Nanobody recognition of a lipoate protein ligase domain

A site made largely of loops poses a mixed chemical problem: exposed backbone groups need hydrogen-bond partners, while the hydrophobic and charged side chains between them need quite different neighbors. The site studied here belonged to a lipoate protein ligase C-terminal domain-containing protein from Mycoplasmopsis cynos, and the binder was a nanobody. All structures and binding effects were predicted by a model, and experiments might show something different.

Target sequence: MLGKNPEFSFFSEKKLDGGILGINANVKENKITQIKFEGDFLTLLGTEYIEKLLINQDFEKANIRKILLMVENLENYFGQISVNEIIDIMFGE

Starting nanobody: EVQLVESGGGLVQTGDSLRLSCAASGSTSPFTVAAWFRQAPGKQRELVARVFLGGSTSYADFAKVRFTISRDTAKQTVYLQMSSLRPEDTAVYYCAVAVRFKQYWGQGTQVTVSS

Residues were numbered sequentially along each chain, without an antibody numbering scheme. At the start, the nanobody's CDR3 ran along the target loop from Gly39 to Leu44, with the backbone of binder residues 99 to 101 hydrogen-bonded to target Asp40. CDR1 also met Asp40, CDR2 reached target Gln80, and framework residues Phe37, Arg45 and Trp105 covered target Leu44. Each design was made by editing the nanobody and was compared with the best so far, called the baseline.

Val33→Ile, in CDR1, scored level with the baseline, which stayed in place. Valine had rested against target Leu42, and the longer isoleucine also reached target Gly19 and Phe41. The neighboring binder Thr32 lost its own contact with Gly19, so the gain may have been partly an exchange.

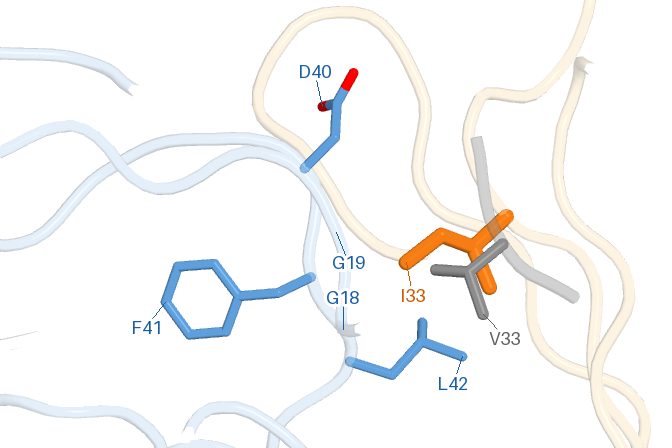
Val33→Ile beside target Gly19, Phe41 and Leu42, with the old side chain in gray, the new one in orange and target residues in blue. Throughout, dashed lines are the polar contacts of just the one model drawn; the text counts only contacts that most of the models share.

The CDR3 pair Ala98→Val/Phe101→Leu was expected to reduce affinity. Alanine had nestled against target Asp40, Phe41 and Leu42, while phenylalanine lay over target Glu13, Glu38 and Gly39. The variant could not be placed reliably on the target. A branched valine may have crowded the loop, but neither edit was tested alone.

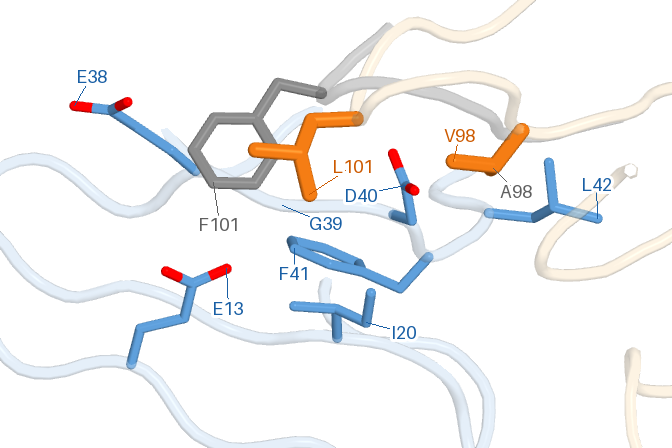
Ala98→Val/Phe101→Leu laid onto the earlier pose, near target Glu13 and Glu38 through Leu42.

Thr32→Ser/Ala96→Ser came out far behind in the prediction, with no dependable binding arrangement. In CDR1, threonine had touched target Gly19 and Ile20 and hydrogen-bonded to Asp40. In CDR3, alanine had touched target Leu42. One edit removed a methyl group and the other added a hydroxyl, so both plausibly weakened nonpolar packing.

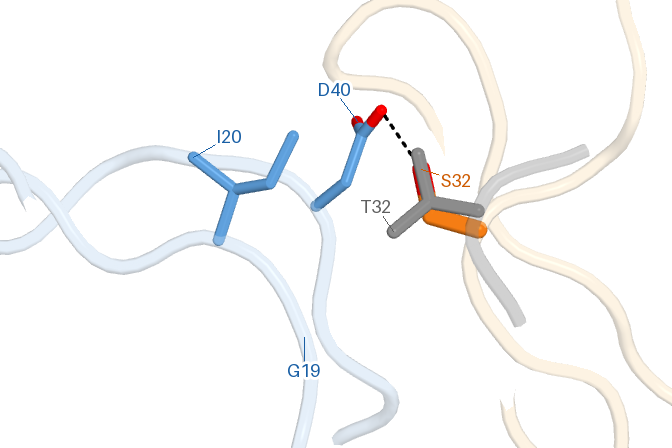
Thr32→Ser with target Gly19, Ile20 and Asp40.

Ser58→Pro/Phe101→Ala left the predicted affinity essentially unchanged and was not retained. Proline in CDR2 gave up serine's hydrogen bond to target Gln80. Alanine shed the ring's contacts with target Glu13, Glu38 and Gly39 but kept the backbone bond to Asp40. Both side chains appeared dispensable, unless the two edits had offsetting effects.

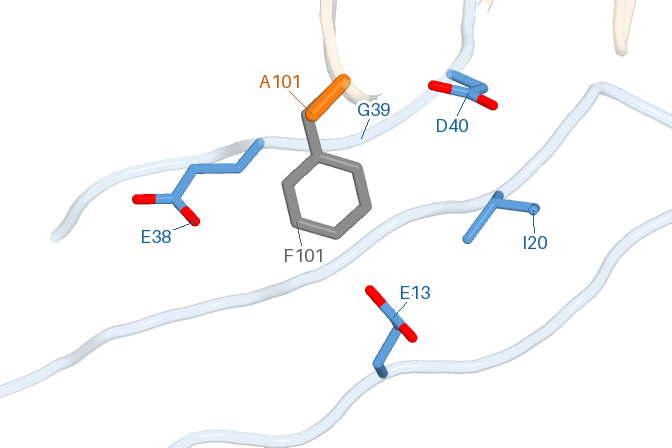
Phe101→Ala with target Glu13, Glu38, Gly39 and Asp40.

On its own, Thr32→Lys was computed to be strongly unfavorable. Although a positive charge might seem suited to target Asp40, the model found no convincing pose. The long lysine probably could not reproduce threonine's short hydrogen bond to Asp40 and its close fit against target Gly19 and Ile20.

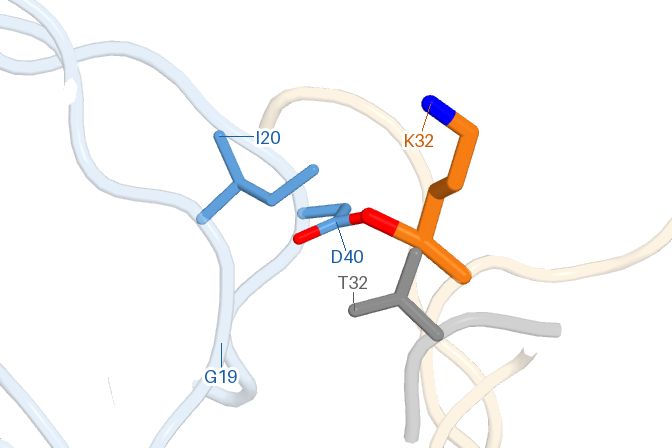
Thr32→Lys with target Gly19, Ile20 and Asp40.

Ala96→Ser alone scored below the baseline and left the binding arrangement uncertain. A hydroxyl against target Leu42 would probably shed water without finding a polar partner. This edit was thus costly by itself, and the larger loss in the earlier pair suggested that Thr32→Ser had added a penalty.

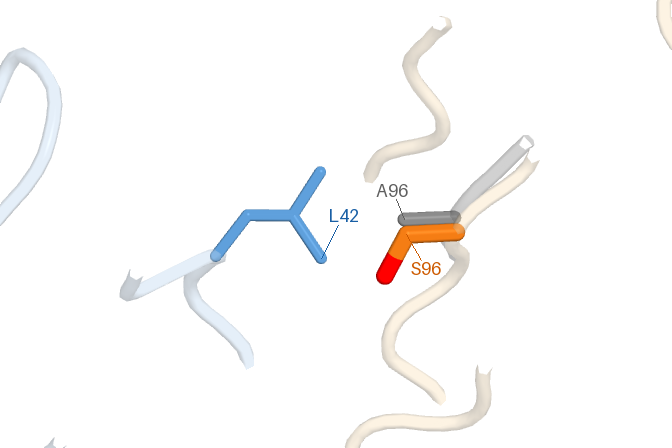
Ala96→Ser beside target Leu42.

Thr32→Glu came out behind in the prediction, again without a reliable pose. Glutamate would replace a hydrogen-bond donor to target Asp40 with a like charge. Since lysine had also scored poorly, charge sign could not be the whole explanation, and threonine's compact pairing of hydroxyl and methyl seemed to matter.

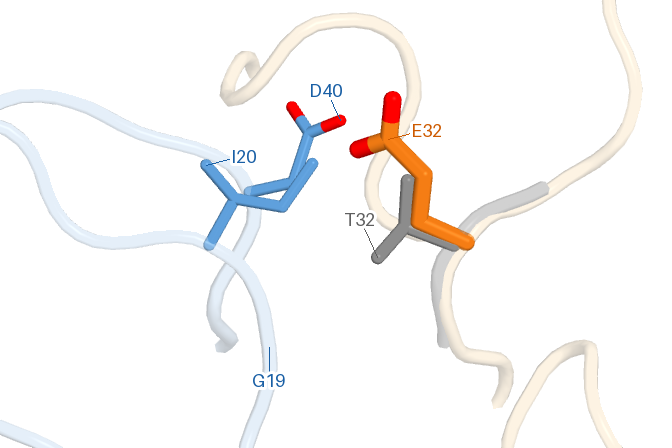
Thr32→Glu laid onto the earlier pose, near target Gly19, Ile20 and Asp40.

Phe101→Asn was expected to enhance affinity and became the baseline. The ring's packing on target Glu13, Glu38 and Gly39 gave way to a hydrogen bond with the Gly39 backbone, while the backbone bond to Asp40 persisted. Elsewhere, binder Gln103 settled against target Thr43, and binder Thr32 slipped off target Gly19. A small neutral amide apparently suited this polar, acidic edge better than an aromatic ring.

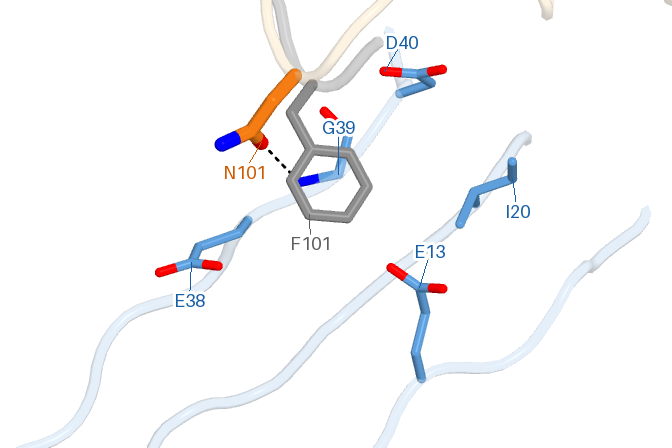
Phe101→Asn with target Glu13, Glu38, Gly39 and Asp40.

Changing the same position again, Asn101→Asp, scored far below the new baseline. No trustworthy complex emerged. Aspartate has nearly the shape of asparagine, but its side chain cannot donate a hydrogen bond to the backbone of target Gly39, and its charge would probably be repelled by target Glu38 and Asp40.

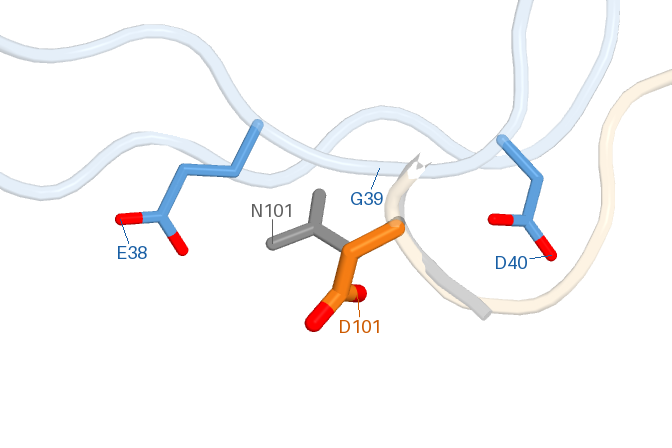
Asn101→Asp laid onto the earlier pose, near target Glu38, Gly39 and Asp40.

In CDR2, Leu53→Asp/Ser58→Asn was computed to be favorable, and both edits were carried forward. Neither old side chain had a persistent target contact in the baseline, Ser58 having by then lost its hydrogen bond. Asp53 formed a salt bridge with target Lys15, Asn58 leaned on target Gln80, and binder Thr32 returned to target Gly19. Either new side chain could have contributed, and their shares were not separated.

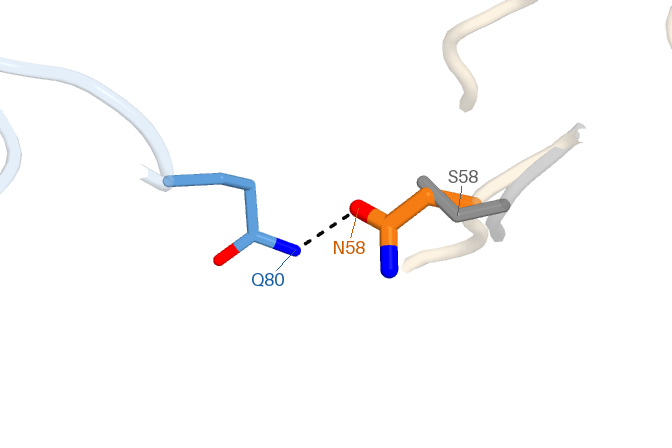
Ser58→Asn beside target Gln80.

Gln103→Asp, in CDR3, came out ahead in the prediction and joined the baseline. Aspartate preserved glutamine's hydrogen bond to the backbone of target Thr43 and added contact with Leu42, although binder Phe52 lost touch with target Asp17, and binder Ala98 with target Phe41. A short carboxylate is a good acceptor for a backbone NH, which may explain the gain.

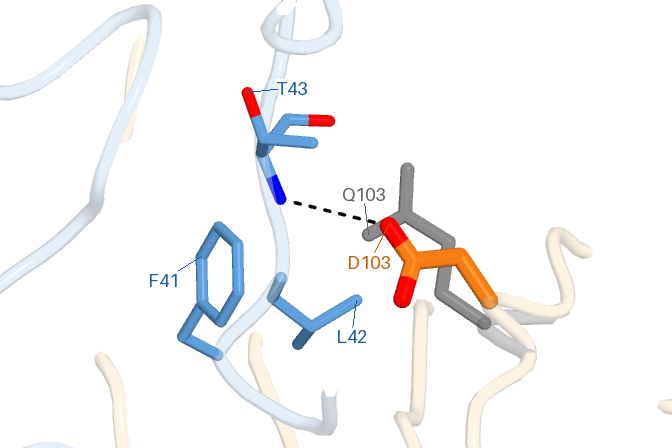
Gln103→Asp with target Phe41, Leu42 and Thr43.

The nearby CDR3 edit Arg100→Ser scored above the baseline and was also kept. Both residues bonded to target Asp40 through their backbone, and arginine had made no salt bridge despite the acids in that loop. With the contacts unchanged, the structure offered no clear reason for the improvement.

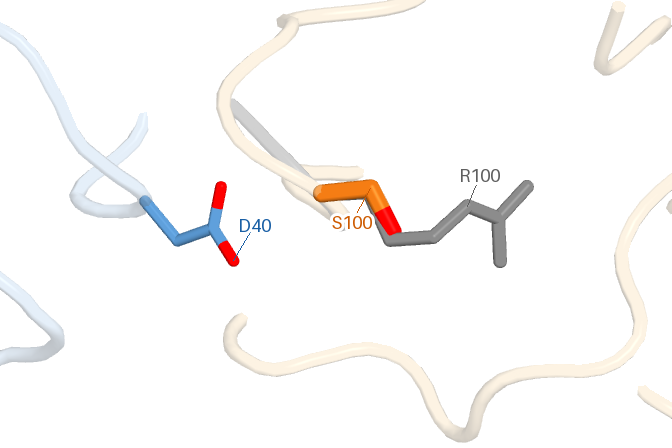
Arg100→Ser beside target Asp40.

Revisited on this baseline, Val33→Ile was expected to reduce affinity. Valine now touched both target Phe41 and Leu42, so isoleucine gained no new partner, and binder Arg50 lost the packing it had acquired against target Glu75. Extra bulk that had earlier been neutral may have disturbed the altered fit.

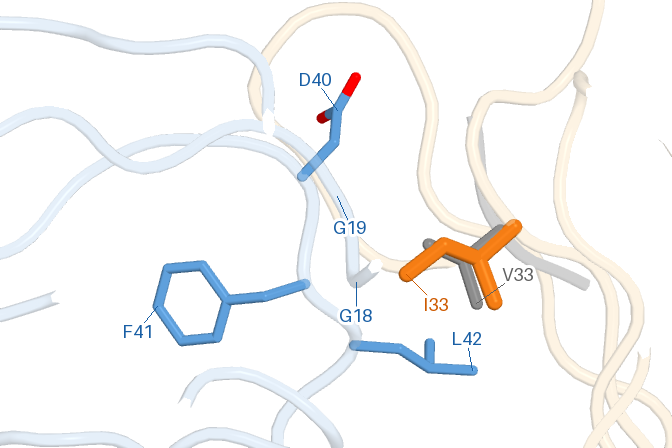
Val33→Ile with target Gly19, Phe41 and Leu42.

Arg50→Tyr, in CDR2, was computed to be highly unfavorable. Arginine had lain along target Glu75, Gly79 and Gln80 and formed a salt bridge with Glu75, whereas tyrosine touched target Leu42 and Gln80. Its surroundings shifted too: binder Phe52 traded target Gln80 for Asp17, and binder Asn58 switched from packing on Gln80 to a hydrogen bond. These new contacts apparently could not replace the charge pair.

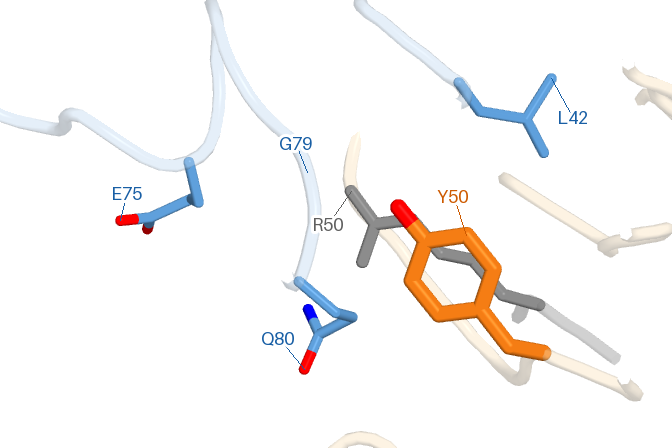
Arg50→Tyr with target Leu42, Glu75, Gly79 and Gln80.

Phe52→Leu, also in CDR2, fell far behind in the prediction and gave no settled pose. The aromatic ring had spanned target Gly18 and Gln80. Glycine leaves its backbone open to a flat partner, and the smaller, branched leucine was probably unable to cover the same surface.

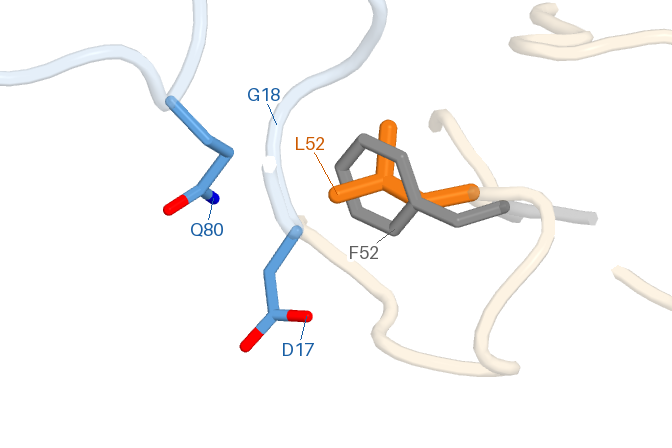
Phe52→Leu with target Asp17, Gly18 and Gln80.

Asn101→Asp, repeated on the current baseline, again scored far below it and could not be positioned with confidence. Asparagine had still been hydrogen-bonded to the backbone of target Gly39. The intervening edits evidently did not offset the likely cost of exchanging that donor for a charge between target Glu38 and Asp40.

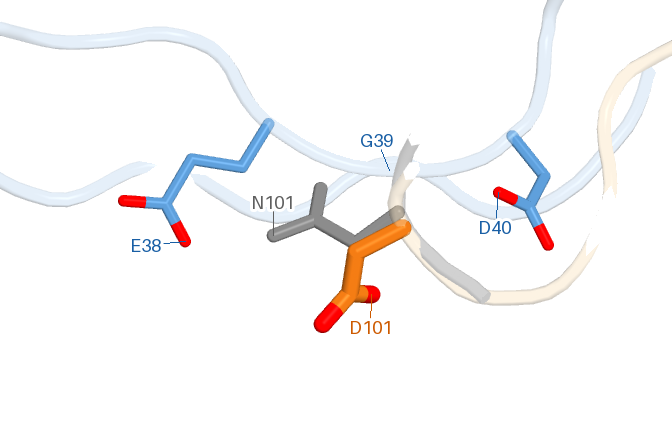
Asn101→Asp laid onto the earlier pose, beside target Glu38, Gly39 and Asp40.

Asn58→Gln/Asp103→Phe was expected to reduce affinity sharply, and its binding arrangement was unresolved. Glutamine lengthened the side chain that had rested on target Gln80. Phenylalanine offered a hydrophobic partner for target Leu42, but its ring could not replace aspartate's hydrogen bond to the Thr43 backbone. That loss was a plausible cause, though the pair did not isolate it.

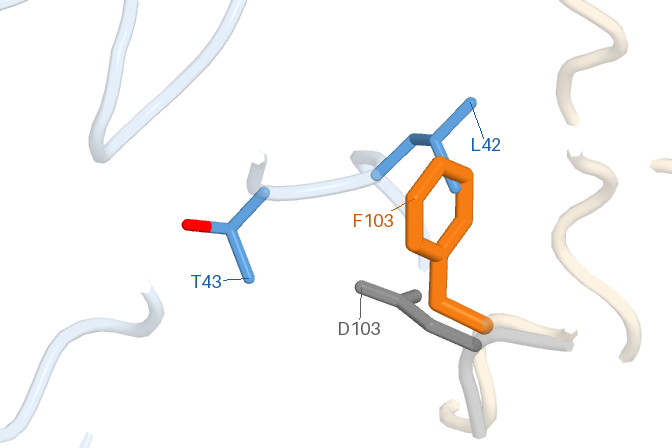
Asp103→Phe laid onto the earlier pose, near target Leu42 and Thr43.

Asp103→Asn was computed to be strongly unfavorable. Asparagine kept the contacts with target Leu42 and the Thr43 backbone and even added a hydrogen bond to the Phe41 backbone. Binder Phe52 and Ala98 regained target Asp17 and Phe41, respectively, but binder Arg50 lost its packing on target Glu75, and Phe52 left target Gln80. The local contacts did not explain so large a drop. Since aspartate outscored both asparagine and glutamine, its charge probably mattered.

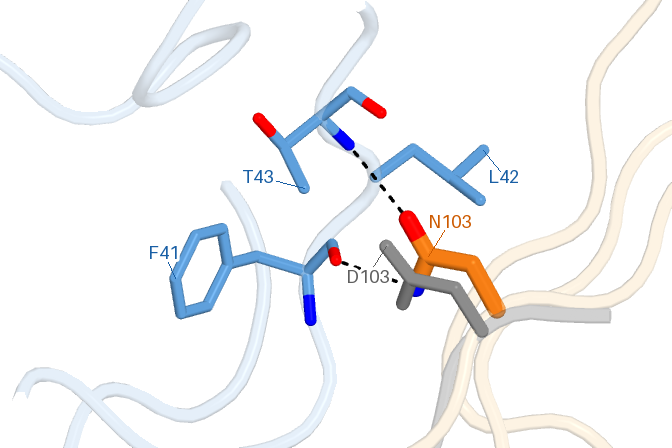
Asp103→Asn with target Phe41, Leu42 and Thr43.

The best design overall carried Leu53→Asp/Ser58→Asn/Arg100→Ser/Phe101→Asn/Gln103→Asp. It came out far ahead of the starting nanobody in the prediction, with a confidently modelled interface.

Final nanobody: EVQLVESGGGLVQTGDSLRLSCAASGSTSPFTVAAWFRQAPGKQRELVARVFDGGSTNYADFAKVRFTISRDTAKQTVYLQMSSLRPEDTAVYYCAVAVSNKDYWGQGTQVTVSS

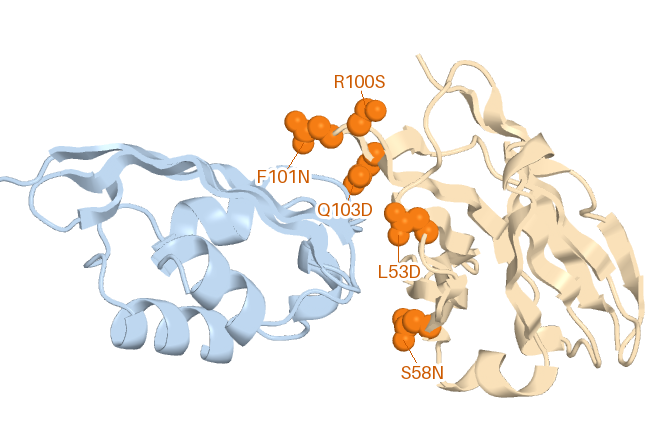
The final complex, with the target in pale blue, the binder in pale orange and side chains that differ from the start as orange spheres.

For this target, the predictions favored a binder that followed the Gly39 to Leu44 loop closely. In the binder's CDR3, that meant backbone bonds from positions 100 and 101 to target Asp40, a neutral asparagine at 101 for the Gly39 backbone, and aspartate at 103 for the Thr43 backbone. Serine was preferred to arginine at 100. Compact, nonpolar binder residues Val33, Ala96 and Ala98 surrounded target Leu42, while framework Phe37, Arg45 and Trp105 covered target Leu44, although those three were never varied. Binder Thr32 supplied a short donor for target Asp40. In CDR2, the predictions favored Arg50 for target Glu75, an aromatic ring at 52 over target Gly18 and Gln80, and, as a pair, Asp53 for target Lys15 and Asn58 for Gln80. They disfavored long charged side chains at binder position 32, extra bulk at 33 in the refined interface, a hydroxyl at 96, an acid at 101, and removal of the charge at 50 or 103 or the ring at 52.